Target, a hemerythrin-like domain-containing protein from Actinomycetota: MKASEILKKEHRVIERLIGLLRKAVKDMEQGKEVNMEVFVRCGSFITAYSDQKHHGKEEQIFFELMEDYGFDKNEAPLKDFLEEHDQARAYTIELRKAAFQMQDDHIKKPEELIAQAHQYIDLLEHHIHNEDENLFPLADSKFSDETQKKLLKQFKEFDDNFPEEPLLKKLDDLEKMV

Starting minibinder: MSRRARLRRRQARLRRRIERLLARIDRTKSRSEWLELKIELAEASAAEWTVSREFNNYQPFPDFDAIDAKGEALARQ

In silico complex, binder last:
Amino acid sequence: MKASEILKKEHRVIERLIGLLRKAVKDMEQGKEVNMEVFVRCGSFITAYSDQKHHGKEEQIFFELMEDYGFDKNEAPLKDFLEEHDQARAYTIELRKAAFQMQDDHIKKPEELIAQAHQYIDLLEHHIHNEDENLFPLADSKFSDETQKKLLKQFKEFDDNFPEEPLLKKLDDLEKMV
Amino acid sequence: MSRRARLRRRQARLRRRIERLLARIDRTKSRSEWLELKIELAEASAAEWTVSREFNNYQPFPDFDAIDAKGEALARQ
């Protein structure tokens, strides 16, 4: 078992969330009524699952051990992926802000929410694809068997602090609302 | 001052700001203030994460689910 297989499995979960965002945004663009709670809950899921759990493992463990193999966080490709993590968090903040404003404001301005959702979706789809197809195979081609065992052990210890099952339940419930 | 020293000072300032924002969120009785503080907290937390990357001494994000629950309680008052 390679550590990248765990990260790719998590990518499939993030893609489920992206699909929900895309459908909700499409419905809004078509003039359908969409419950703003969908966007609020998507934002909460992104923060807990994608930003903290998934990107946390990548930055704190996976990318850290890649530096033992000639990669540098201040140079391509790691620098670019880290910048995308930062941009994703920025889009998440703006998405959540727009969703809460839509819930509270008398004057509804859906264009900001739609724009922020599209920016997040586009960034994450490209980011995930590049990790799956380019970065992870490159890292795996260099990692020793010992490094893979270390990665898996550290991932397990990390994940004990961020259990997946409650988050997947929230995603299941969210899928019923869209 | 060196770049690393400037980043460490910035990290300390962001961590103190996060603590103060959390305390204000805990005390507030106003949903509009809660929303403003929550946004500021999210921004400060993201900035703190990026600085902490330089030292590989990340902190968990604040418990935004608990903060959201407080906002729901304020809406009911």

All structures and binding effects described here are computed predictions, and none has been measured in the lab.

## Step 1: N56Y and F61Y

Together, N56Y and F61Y are predicted to weaken binding greatly relative to the starting design, our first reference. In the binder's loop, N56 only grazes target Q60 and E64, while F61 rests against T47, D51 and Q52 and hydrogen-bonds to Q52 through its backbone. The variant cannot be placed reliably, so neither tyrosine can be singled out.

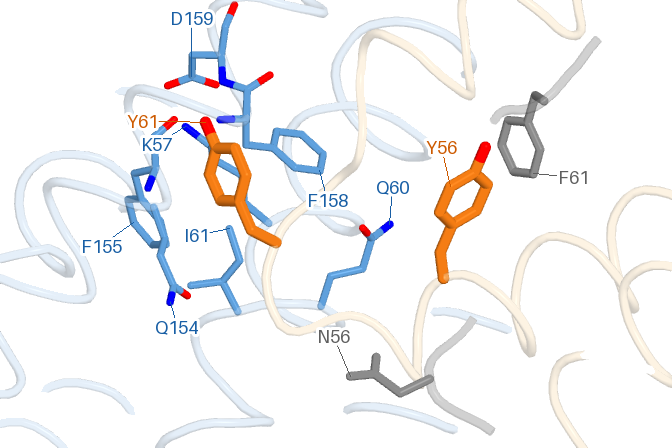
N56Y and F61Y, with old side chains in gray, new ones in orange and target residues, including K57, Q60 and F158, in blue. Each close-up shows one of several predicted models, with close polar atoms joined by dashes; the description keeps to bonds found in a majority of the models.

## Step 2: N56A

N56A alone is predicted to destabilize the complex severely. Alanine still brushes target Q60, but the binder shifts, and its R31 loses a salt bridge to target D104 while its A42 leaves I93. New contacts with target Q103 and D104 apparently do not compensate. Asparagine may help shape the loop, since its own light contacts explain little.

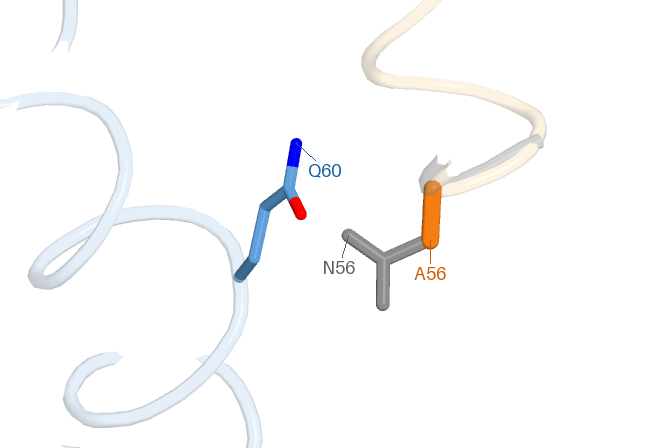
N56A beside target Q60.

## Step 3: Y58F and F61Y

With Y58F and F61Y, binding is predicted to weaken sharply. Removing the hydroxyl at loop position 58 costs the hydrogen bond and packing with target E59, leaving only Q60. Y61 still touches target Q52 but loses T47, D51 and the backbone hydrogen bond. Either loss could account for the result.

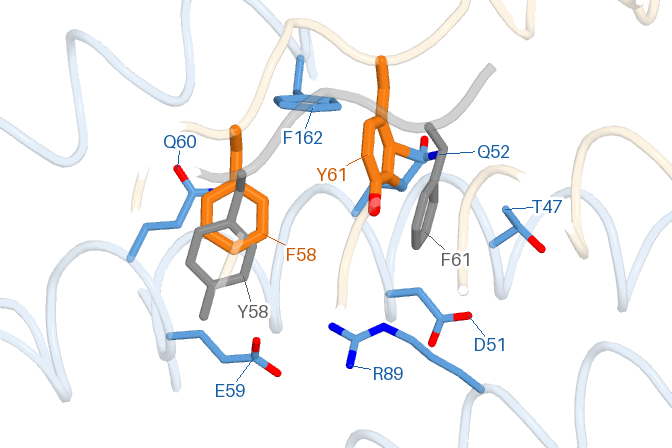
Y58F and F61Y with target T47, D51, Q52, E59 and Q60.

## Step 4: R53K

R53K is predicted to weaken binding drastically. From the binder's second helix, R53 forms salt bridges with target E59 and D86 and lies against L82. Lysine keeps the charge, yet gives no trustworthy pose. Spanning both carboxylates probably takes arginine's longer reach and broad guanidinium group.

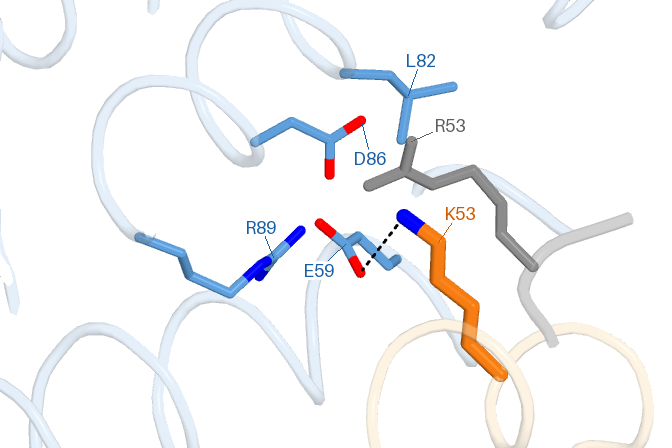
R53K with target E59, L82, D86 and R89.

## Step 5: R31F and K38F

Combining R31F with K38F is predicted to destabilize the complex heavily. Both sit in the second helix, where R31 pairs with target D104, and K38 touches F100 close to the like-charged R96. The variant's placement is too uncertain to show what either ring does. The starting design remains the reference.

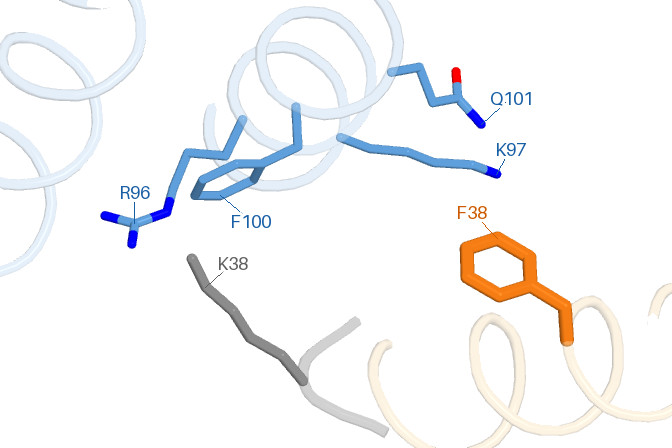
K38F with target R96, K97, F100 and Q101.

## Step 6: L35F

L35F is predicted to strengthen binding. Leucine at this second-helix position reaches only target F100, whereas phenylalanine also lies against K97. The larger ring plausibly covers more of the surface formed by F100 and the lysine's hydrocarbon stem. Farther away, binder W49 gains target D51 and H55, while binder F61 trades T47 and D51 for F162. This variant becomes the reference.

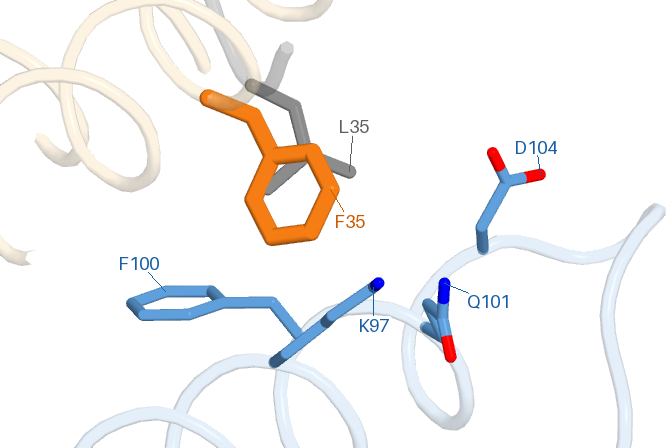
L35F with target K97, F100, Q101 and D104.

## Step 7: R31K and A42T

The pair R31K and A42T is predicted to weaken binding substantially. In the new reference, R31 merely skims target F100 and Q103, and lysine makes no lasting contact. T42 touches target I93 just as alanine does. These small differences do not explain so large a drop, although beta-branched threonine is generally less comfortable in a helix.

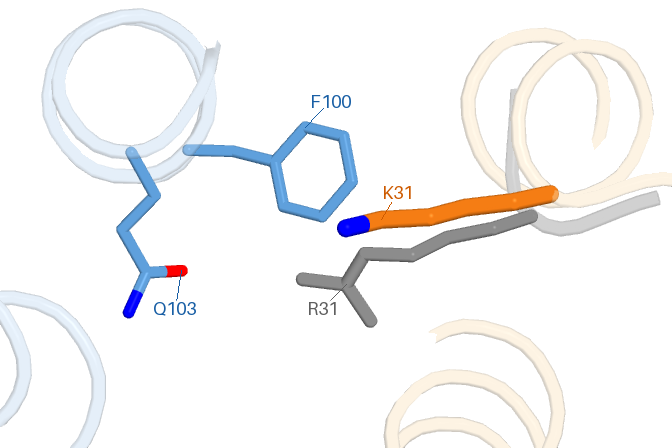
R31K near target F100 and Q103.

## Step 8: E43R and A75L

E43R with A75L is predicted to leave binding essentially unchanged. In the second helix, arginine keeps the packing on target I93 and turns repulsion from E94 into a salt bridge, but it now sits near the positive K97, so the effects may cancel. Position 75, in the third helix, stays clear of the target. Neither replacement is kept.

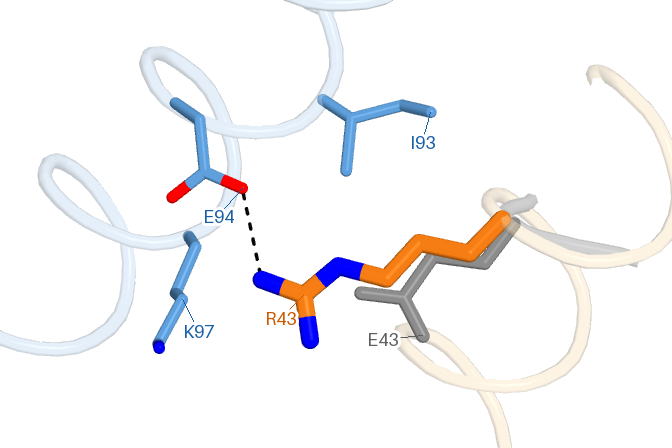
E43R with target I93, E94 and K97.

## Step 9: I39Q and D68S

Introducing I39Q and D68S is predicted to destabilize the complex greatly. Binder I39 lies against target K97, and D68, in the third helix, hydrogen-bonds to S44 and pairs with R96. No dependable pose emerges. Glutamine is more polar than isoleucine and serine cannot form a salt bridge, so either could be responsible.

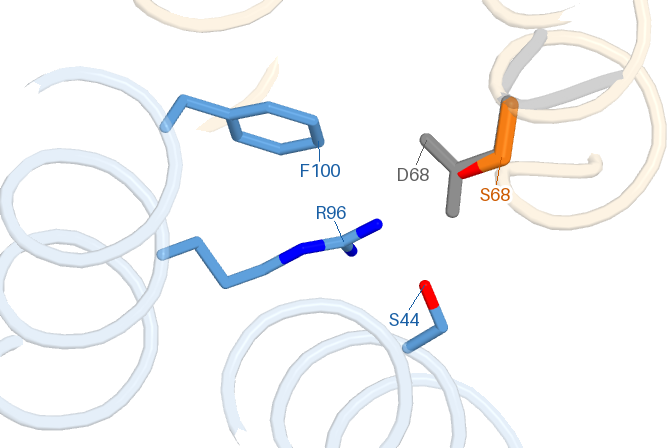
D68S with target S44, R96 and F100.

## Step 10: F35A

A large weakening of binding is predicted for F35A. The ring that covers target K97 and F100 shrinks to a methyl group, and the binder no longer docks convincingly. Phenylalanine, leucine and alanine fall in order of size here, suggesting that this patch rewards hydrophobic bulk.

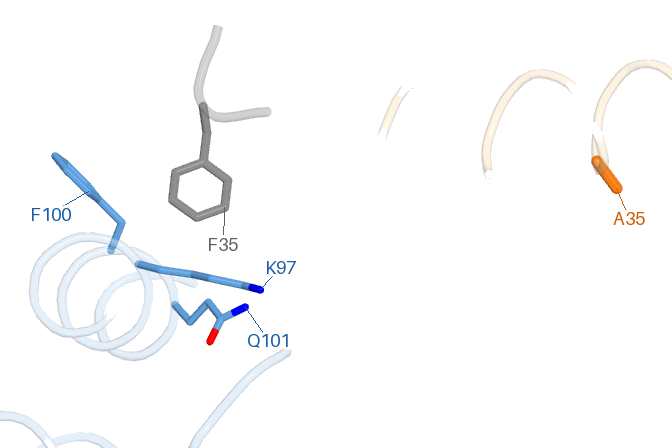
F35A with target K97, F100 and Q101.

## Step 11: K38S and E72M

K38S and E72M together are predicted to stabilize the complex. Each removes a like-charge pairing. Where lysine sits near target R96, serine hydrogen-bonds to it, and where the third helix's glutamate faces target E37, methionine packs against it. Binder Y58 also recovers a hydrogen bond to target E59 that was lost in step 6. Relief of repulsion is a likely reason, though the credit cannot be divided. Both replacements enter the reference.

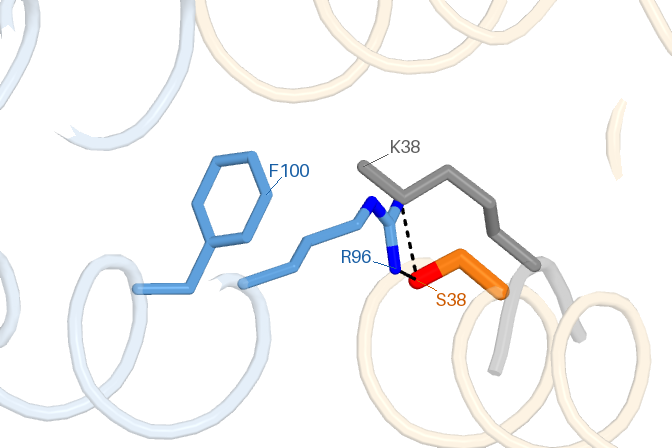
K38S with target R96 and F100.

## Step 12: A46V and I67V

Binding is predicted to weaken with A46V and I67V. In the second helix, A46 hardly reaches target I93, while valine presses against both I93 and R89. Position 67, in the third helix, only grazes target R96 either way. Meanwhile, binder T50 loses its hydrogen bond to target D86, so the added bulk at 46 may disturb its neighbors.

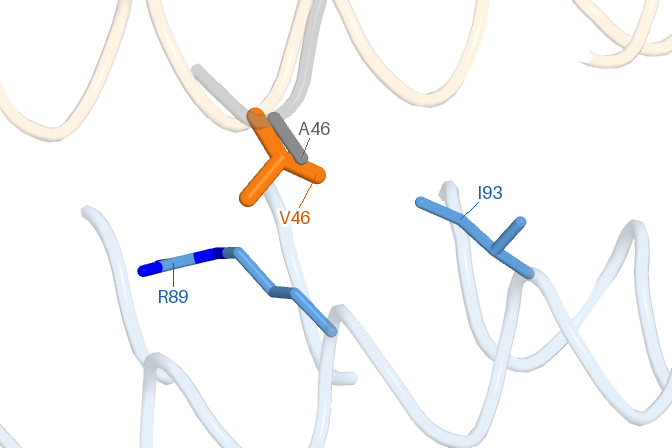
A46V with target R89 and I93.

## Step 13: R31F and A42Q

R31F paired with A42Q is predicted to strengthen binding. Position 31 gives up the reference's hydrogen bond to target Q103 and salt bridge to D104, and instead packs against F100 and D104. Q42 keeps alanine's contact with target I93 and adds a hydrogen bond to R96. Binder M72 now reaches F100 too.

R31F also appears in step 5, so its effect may depend on its surroundings, or K38F may drive that earlier result. Neither replacement here is tested alone, and both join the reference.

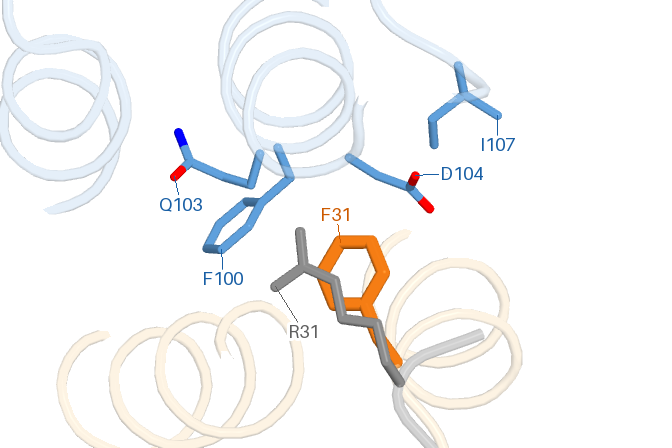
R31F with target F100, Q103, D104 and I107.

## Step 14: E43M and F61E

The replacements E43M and F61E are predicted to destabilize the complex severely. The binder adopts a different pose, in which position 43 leaves target I93 and position 61 leaves T47, D51 and Q52. Exchanging a ring for a negative charge beside target D51 is a plausible cause, but E43M may contribute.

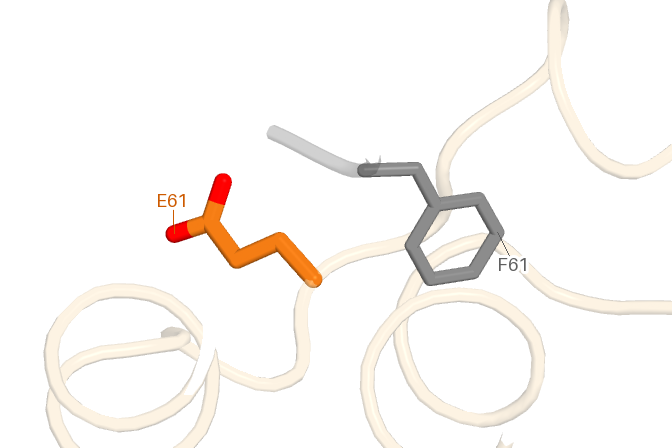
F61E, with no target residue close enough to be drawn.

## Step 15: D65E and M72Q

D65E plus M72Q is predicted to weaken binding dramatically. In the third helix, D65 forms a salt bridge with target K170, and M72 nestles among E37, V40, F100 and Q103. The variant has no credible pose. The longer acid might misalign the salt bridge, or glutamine might be too polar beside V40 and F100.

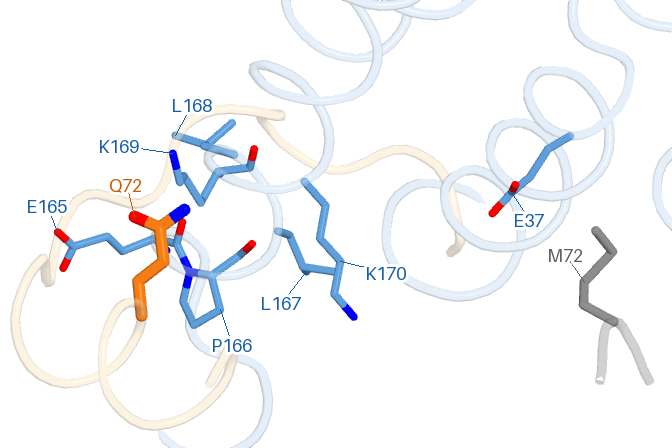
M72Q with target E37 and residues E165 to K170.

## What the predictions favor

The best design is the reference from step 13, carrying R31F, L35F, K38S, A42Q and E72M. It has a confidently modelled interface and is predicted to bind far more strongly than the start.

Final sequence: MSRRARLRRRQARLRRRIERLLARIDRTKSFSEWFELSIELQEASAAEWTVSREFNNYQPFPDFDAIDAKGMALARQ

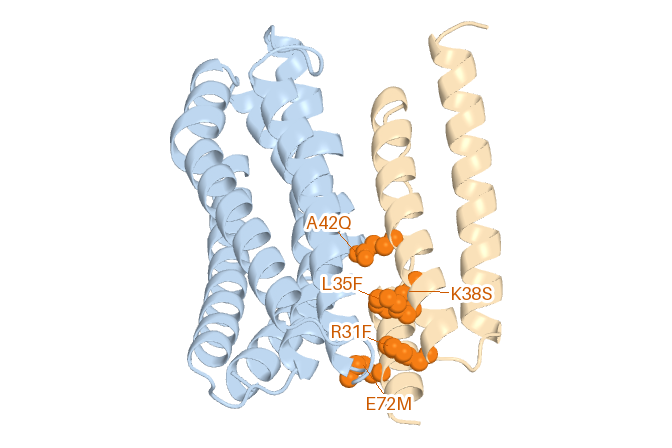
The final complex, with the target in pale blue, the binder in pale orange and side chains that differ from the start as orange spheres.

The predictions favor hydrophobic cover around target F100 and K97, supplied by binder F31, W34, F35, I39 and M72. A large side chain at 35 has the most direct support. Target R96 appears to suit polar or acidic partners, here binder S38, Q42 and D68.

Farther along the interface, the models favor arginine at binder position 53 to span target E59 and D86, with W49 and Y58 hydrogen-bonding to E59 and T50 to D86. They also favor keeping N56 and F61 in the loop and D65 opposite target K170, though the evidence for F61 and D65 comes only from paired replacements.

The choices to avoid in these models are alanine at 35 or 56, lysine at 53 and, less certainly, polar groups at 61, beta-branched residues at 42 or 46, and like charges facing target R96 or E37.